# Mutating a nanobody against a Coemansia cysteine protease

The target was a cysteine protease from Coemansia: MFSRFKLKIGLDCPFTVASIAREGAGMRLRELHGQWTPNTDCAGGPVDQCYSRNPRFLVRTDQETTVFARLQTPHTDNLPLINVSVFAFDDAVLGEMCASSGSYTNSPQGVATRSTAIGKSGPAEYLVVASTWDHDVDASFVLYFYSEHSVDITPLF

The starting nanobody, numbered sequentially like the target: QVQLVESGGGLVQAGGSLRLSCAASGFLLSRYNSHWYRQAPGKEREWVAAIPYFGSSTHYADSVKGRFTISRDNAKNTVYLQMNSLKPEDTAVYYCNVTRITYTRDDENYWGQGTQVTVSS

Every structure and binding outcome here was predicted, not measured.

Mutant 1. P52D/R100W/I101T/T102V was built on the starting design, the first template. Binder P52 had rested on target V47, and R100 on target V93. Binder I101 had packed against target L94 and paired backbones with it, while T102 had hydrogen-bonded to the target's A92 backbone. Against the template, predicted binding was far weaker. No reliable pose emerged, so contacts could not explain the loss, and the template stayed.

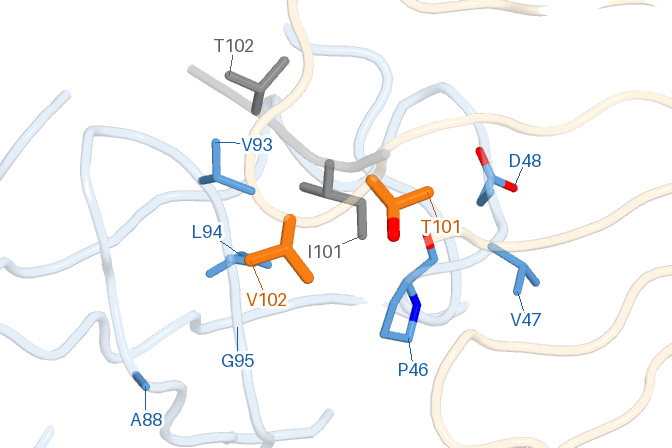
I101T/T102V laid onto the earlier pose near target V47, V93 and L94, with old side chains gray, new ones orange and target residues blue. Here and below, any dashes link polar atoms that lie close in one sampled model; the description keeps to bonds found in a majority of the models.

Mutant 2. P52I/F54W changed the binder's CDR2 loop, where P52 had touched target V47 and F54 had met target P46, F87 and M97. As I read the prediction, this was a gain for binding, and it became the template. I52 added target P46, W54 added target Y51, and binder W47 now met target V47. Larger nonpolar side chains probably filled this hydrophobic patch better, though neither was tested alone.

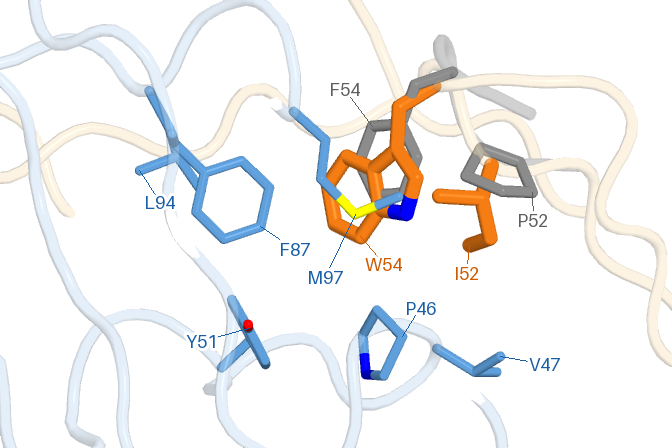
P52I/F54W with target P46, V47, Y51, F87, L94 and M97.

Mutant 3. Y53R replaced a CDR2 tyrosine that had lain on target G95 and hydrogen-bonded to the L94 and G95 backbone. It was expected to lower affinity and was dropped. The arginine kept the L94 bond and the G95 packing, and formed a salt bridge with target E96. That bridge may have been poor compensation for a flat ring against glycine's exposed backbone.

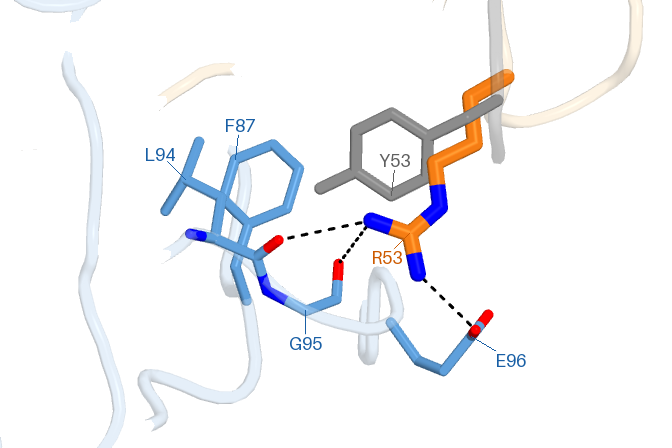
Y53R with target F87, L94, G95 and E96.

Mutant 4. H35I/H59W/R100W/T102L altered two binder histidines resting on target V47, the arginine on target V93, and a threonine that had grazed target S52, A92 and V93. Bottom line: much poorer predicted binding, and no change of template. The complex was too uncertain to trace the loss to any contact.

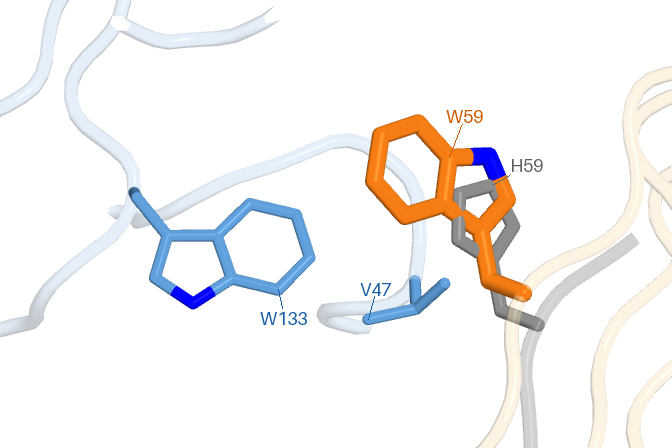
H59W with target V47 and W133.

Mutant 5. Y32F/S34A/Y53F/Y103R spanned all three binding loops. Binder Y32 and S34 had lacked stable contacts, and Y53 had held target L94 and G95. Binder Y103 had sat among target S52, R56, F89, L94 and L127, pairing backbones with A92. Versus the template, modelled binding was stronger, and all four mutations were kept. The pose shifted: R103 met target F89 and L156 and formed a salt bridge with E125, despite the target's positive R60 nearby. F53 stayed on target G95 without the tyrosine's hydrogen bonds, while F32 and A34 remained uninvolved. The new seating may have helped, but no single mutation could be credited.

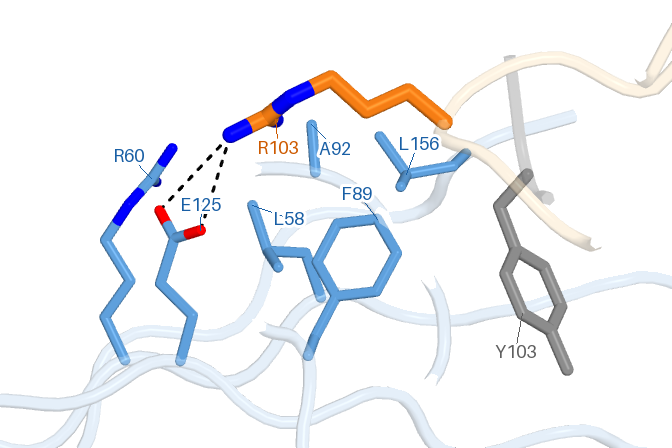
Y103R with target R60, F89, E125 and L156, the old binder laid onto the new pose.

Mutant 6. W54F/S56G/T99S/T104S included the tryptophan nestled among target P46, Y51, F87, L94 and M97. Binder T99 had leaned on target Q49, T104 had skimmed target R56, and S56 had had no regular partner. To my eye, the prediction was a large loss for binding, so the template stood. F54 no longer reached target L94, S99 only brushed target Q49 and S52, and G56 and S104 made no lasting contact. The smaller side chains probably loosened the packing.

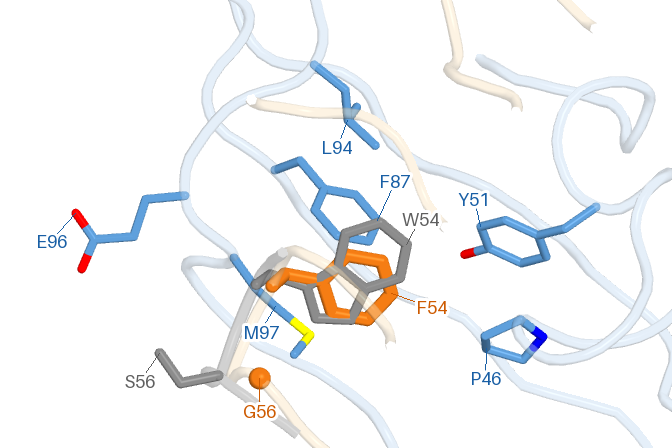
W54F/S56G with target P46, Y51, F87, L94 and M97.

Mutant 7. H35I replaced a CDR1 histidine that had touched target V47 and hydrogen-bonded to its backbone. It was expected to reduce affinity and was not kept. The isoleucine packed against target Q49 instead, and binder N109 lost its bond to that glutamine. This target loop seemed to want a polar partner for its backbone, which isoleucine's side chain could not supply.

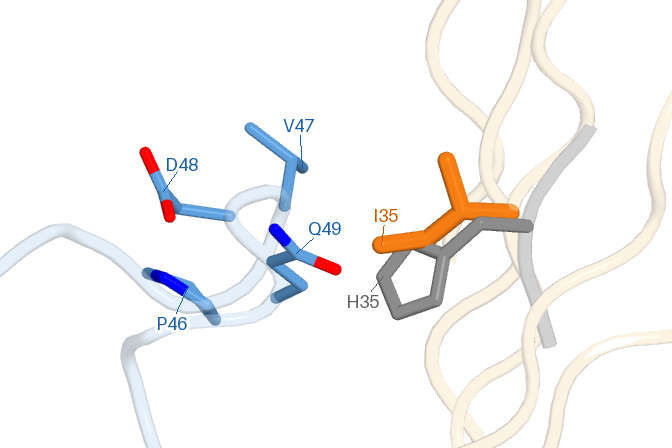
H35I with target P46, V47, D48 and Q49.

Mutant 8. I52V/F53N/N97Y/T99Y changed the isoleucine on target P46 and V47, the phenylalanine on target G95, and two CDR3 residues touching target Q49, N97 only faintly. The upshot was far poorer predicted binding, and the mutant was discarded. Without a trustworthy pose, crowding by two tyrosines near Q49 was only a guess.

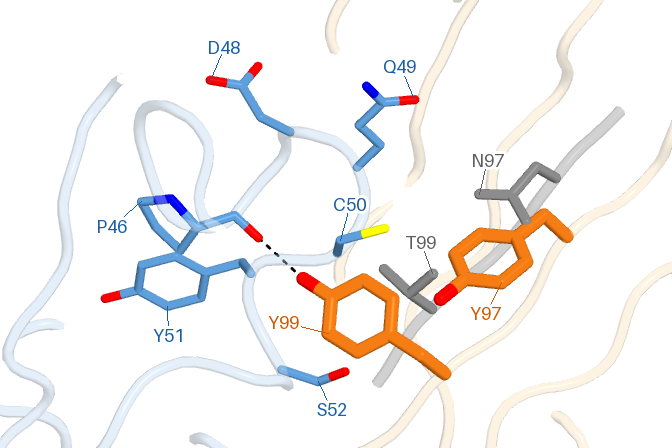
N97Y/T99Y with target D48, Q49, Y51 and S52.

Mutant 9. W54F/T104S revisited the tryptophan in the target's hydrophobic patch and the threonine skimming target R56. Next to the template, computed binding was weaker, and the pair was dropped. S104 still skimmed R56, whereas F54 again lost target L94. That pointed to the smaller ring as the likelier cause, without isolating it.

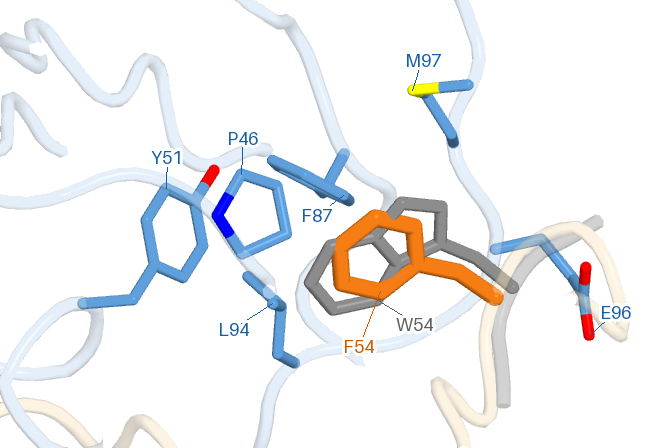
W54F with target P46, Y51, F87, L94 and M97.

Mutant 10. G55D replaced a CDR2 glycine that had scarcely reached target E96. I read this one as a predicted gain for binding, and it became the template. The aspartate found no consistent partner, although binder F53 now also rested on target L94. The contacts did not directly explain the gain; perhaps the loop settled differently.

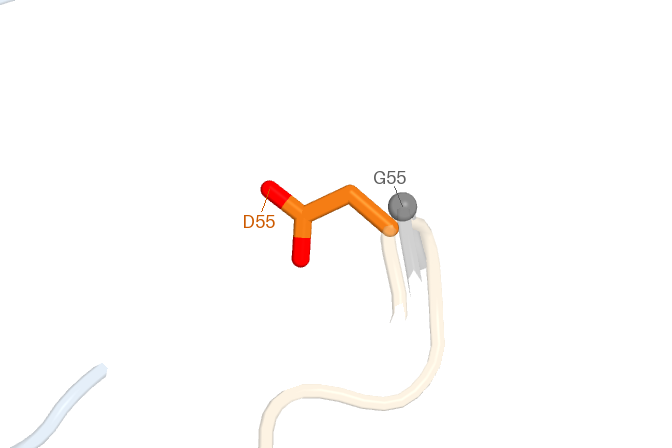
G55D, with no target residue close enough to draw.

Mutant 11. R100Q/T102D/R103I/D106W reworked CDR3. Binder R100 had touched target V93, T102 had made a backbone hydrogen bond with target R56, and R103 had engaged target E125 and L156. Binder D106 had hydrogen-bonded to target S52 and formed a salt bridge with R53. The set was expected to lower affinity sharply and was rejected. Q100 kept V93, D102 grazed target A92 and V93, and I103 took up much of the original tyrosine's site. W106 lost hold of the target, and binder R31 lost its salt bridge to target D90. Broken charge pairs plausibly outweighed the new packing.

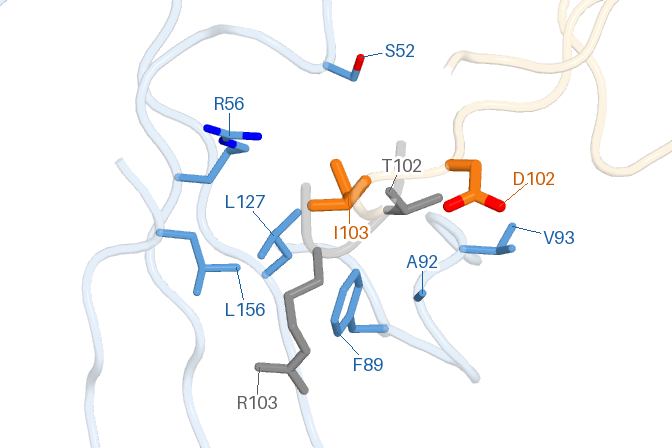
T102D/R103I with target S52, R56, F89, A92, V93 and L127.

Mutant 12. T102S/D106Q again changed the threonine bonded to target R56 and the aspartate holding target S52 and R53. Bottom line: poorer modelled binding, leaving the template in place. S102 preserved the backbone bond, but Q106 made no stable contact. Losing the negative charge opposite R53 was the more likely explanation.

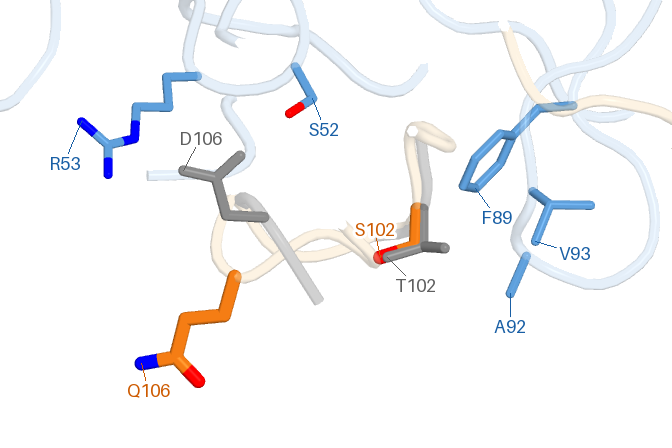
T102S/D106Q with target S52, R53, F89, A92 and V93.

Mutant 13. N33L replaced a CDR1 asparagine that by now only brushed target P46. Compared with the template, predicted binding was stronger, and the mutation was carried forward. The leucine packed against target P46 and Y51, probably extending the hydrophobic contact made by binder W54. Elsewhere, binder T99 traded packing on target Q49 for a hydrogen bond to target S52, and binder N109 bonded to the Q49 backbone.

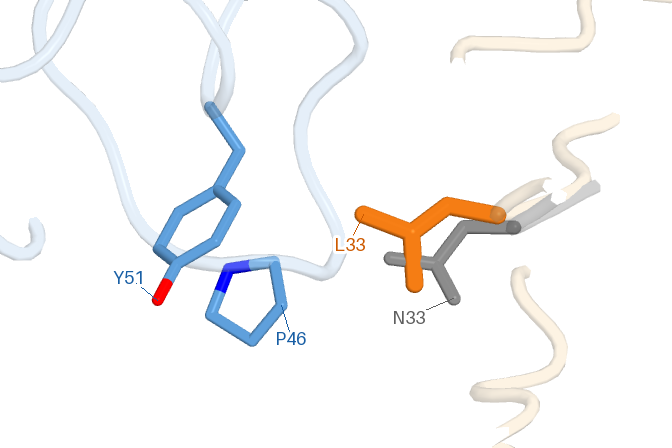
N33L with target P46 and Y51.

Mutant 14. R105F changed a CDR3 arginine that had lain against target R53 and F157 and hydrogen-bonded to the R53 backbone. The way I saw it, this was a predicted loss for binding, so the arginine stayed. Phenylalanine kept the packing but not the bond, and binder D106 let go of target S52 and R53. The arginine's bond may have held its neighbor in position.

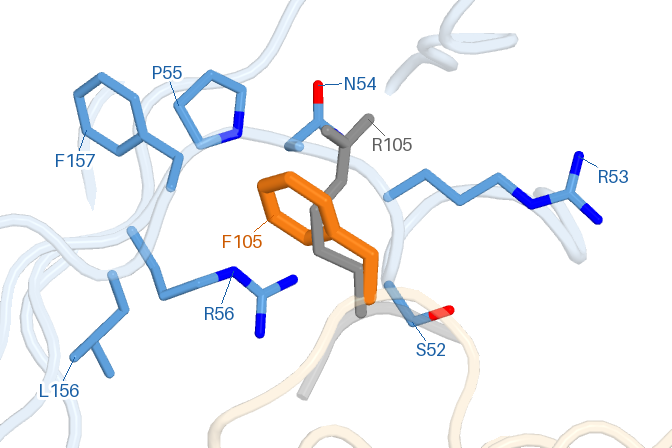
R105F with target S52, R53 and F157.

Mutant 15. R31G removed a CDR1 side chain that had formed a salt bridge with target D90 and stretched across target V93 and G95. It was expected to cut affinity greatly and was set aside. Glycine made no lasting contact, and binder I52, F53 and W54 each lost some packing, suggesting that the arginine had also steadied CDR2 on the target.

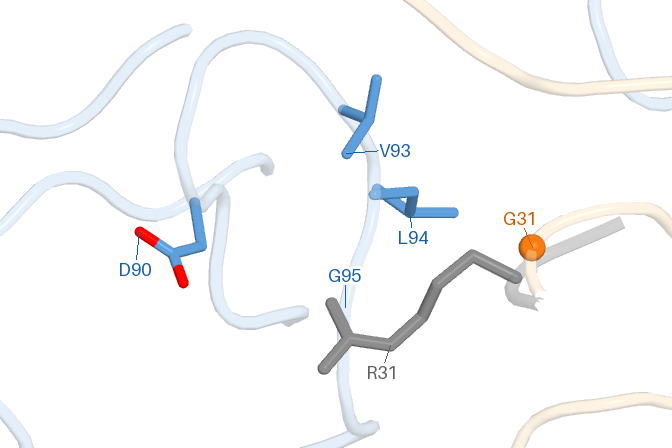
R31G with target D90, V93, L94 and G95.

Mutant 16. R31L put leucine in place of that same arginine on target D90, V93 and G95. The verdict was much poorer computed binding, and the template held. Leucine merely grazed target V93, L94 and G95. Together with the glycine result, this suggested that the site needed arginine's reach and charge.

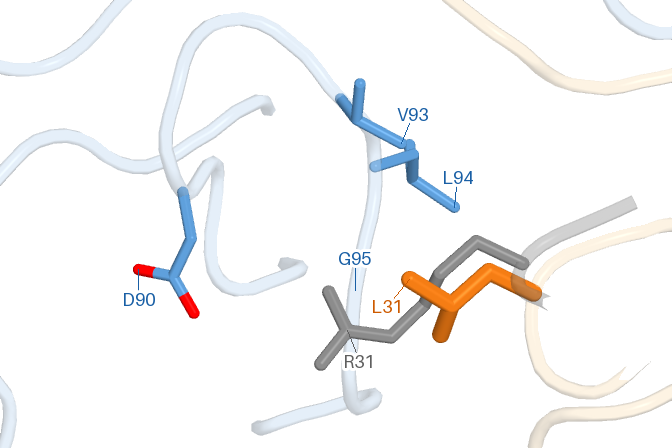
R31L with target D90, V93, L94 and G95.

Mutant 17. R100W, on its own this time, replaced the CDR3 arginine resting on target V93. Against the template, predicted binding was far weaker, and it was dropped. The tryptophan left V93 and hardly reached target S52, while binder H35 and Y37 lost hydrogen bonds to the target's P46 and Q49 backbone. The rigid, bulky ring probably disturbed the binder's seating, and may have contributed in mutants 1 and 4 too.

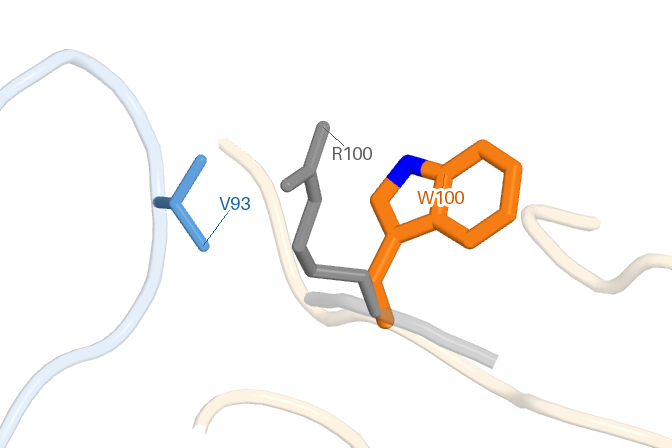
R100W with target V93.

The best design was mutant 13, which carried Y32F/N33L/S34A/P52I/Y53F/F54W/G55D/Y103R and was predicted to bind far better than the start, with a confidently modelled interface: QVQLVESGGGLVQAGGSLRLSCAASGFLLSRFLAHWYRQAPGKEREWVAAIIFWDSSTHYADSVKGRFTISRDNAKNTVYLQMNSLKPEDTAVYYCNVTRITRTRDDENYWGQGTQVTVSS

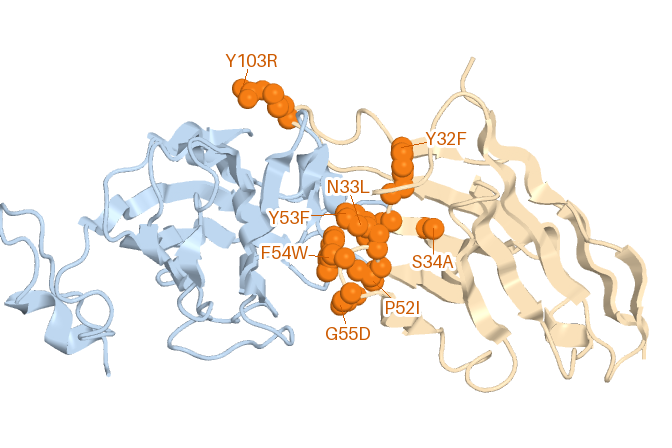
The final complex, with the target pale blue, the binder pale orange and side chains that differ from the start as orange spheres.

For this target, the predictions favored generous hydrophobic side chains over its P46, V47, Y51, F87, L94 and M97, supplied by binder L33, I52 and W54. Alongside them, an aromatic ring at binder position 53 covered target G95, and binder I101 paired backbones with target L94. Around that core, they favored specific polar partners: binder R31 for target D90, binder H35 for the backbone of the target's P46–Q49 loop, and binder R105 and probably D106 for target R53. Binder R100 on target V93 was worth keeping, and D55 apparently helped indirectly, whereas the binder's R103 arrived in a group and its own value remained uncertain.

The predictions argued against shrinking binder W54, putting tryptophan at position 100, or swapping the polar residues at 31, 35 and 105 for nonpolar ones. Added hydrophobicity looked most useful where the target was itself nonpolar, and costly where it displaced one of those polar anchors.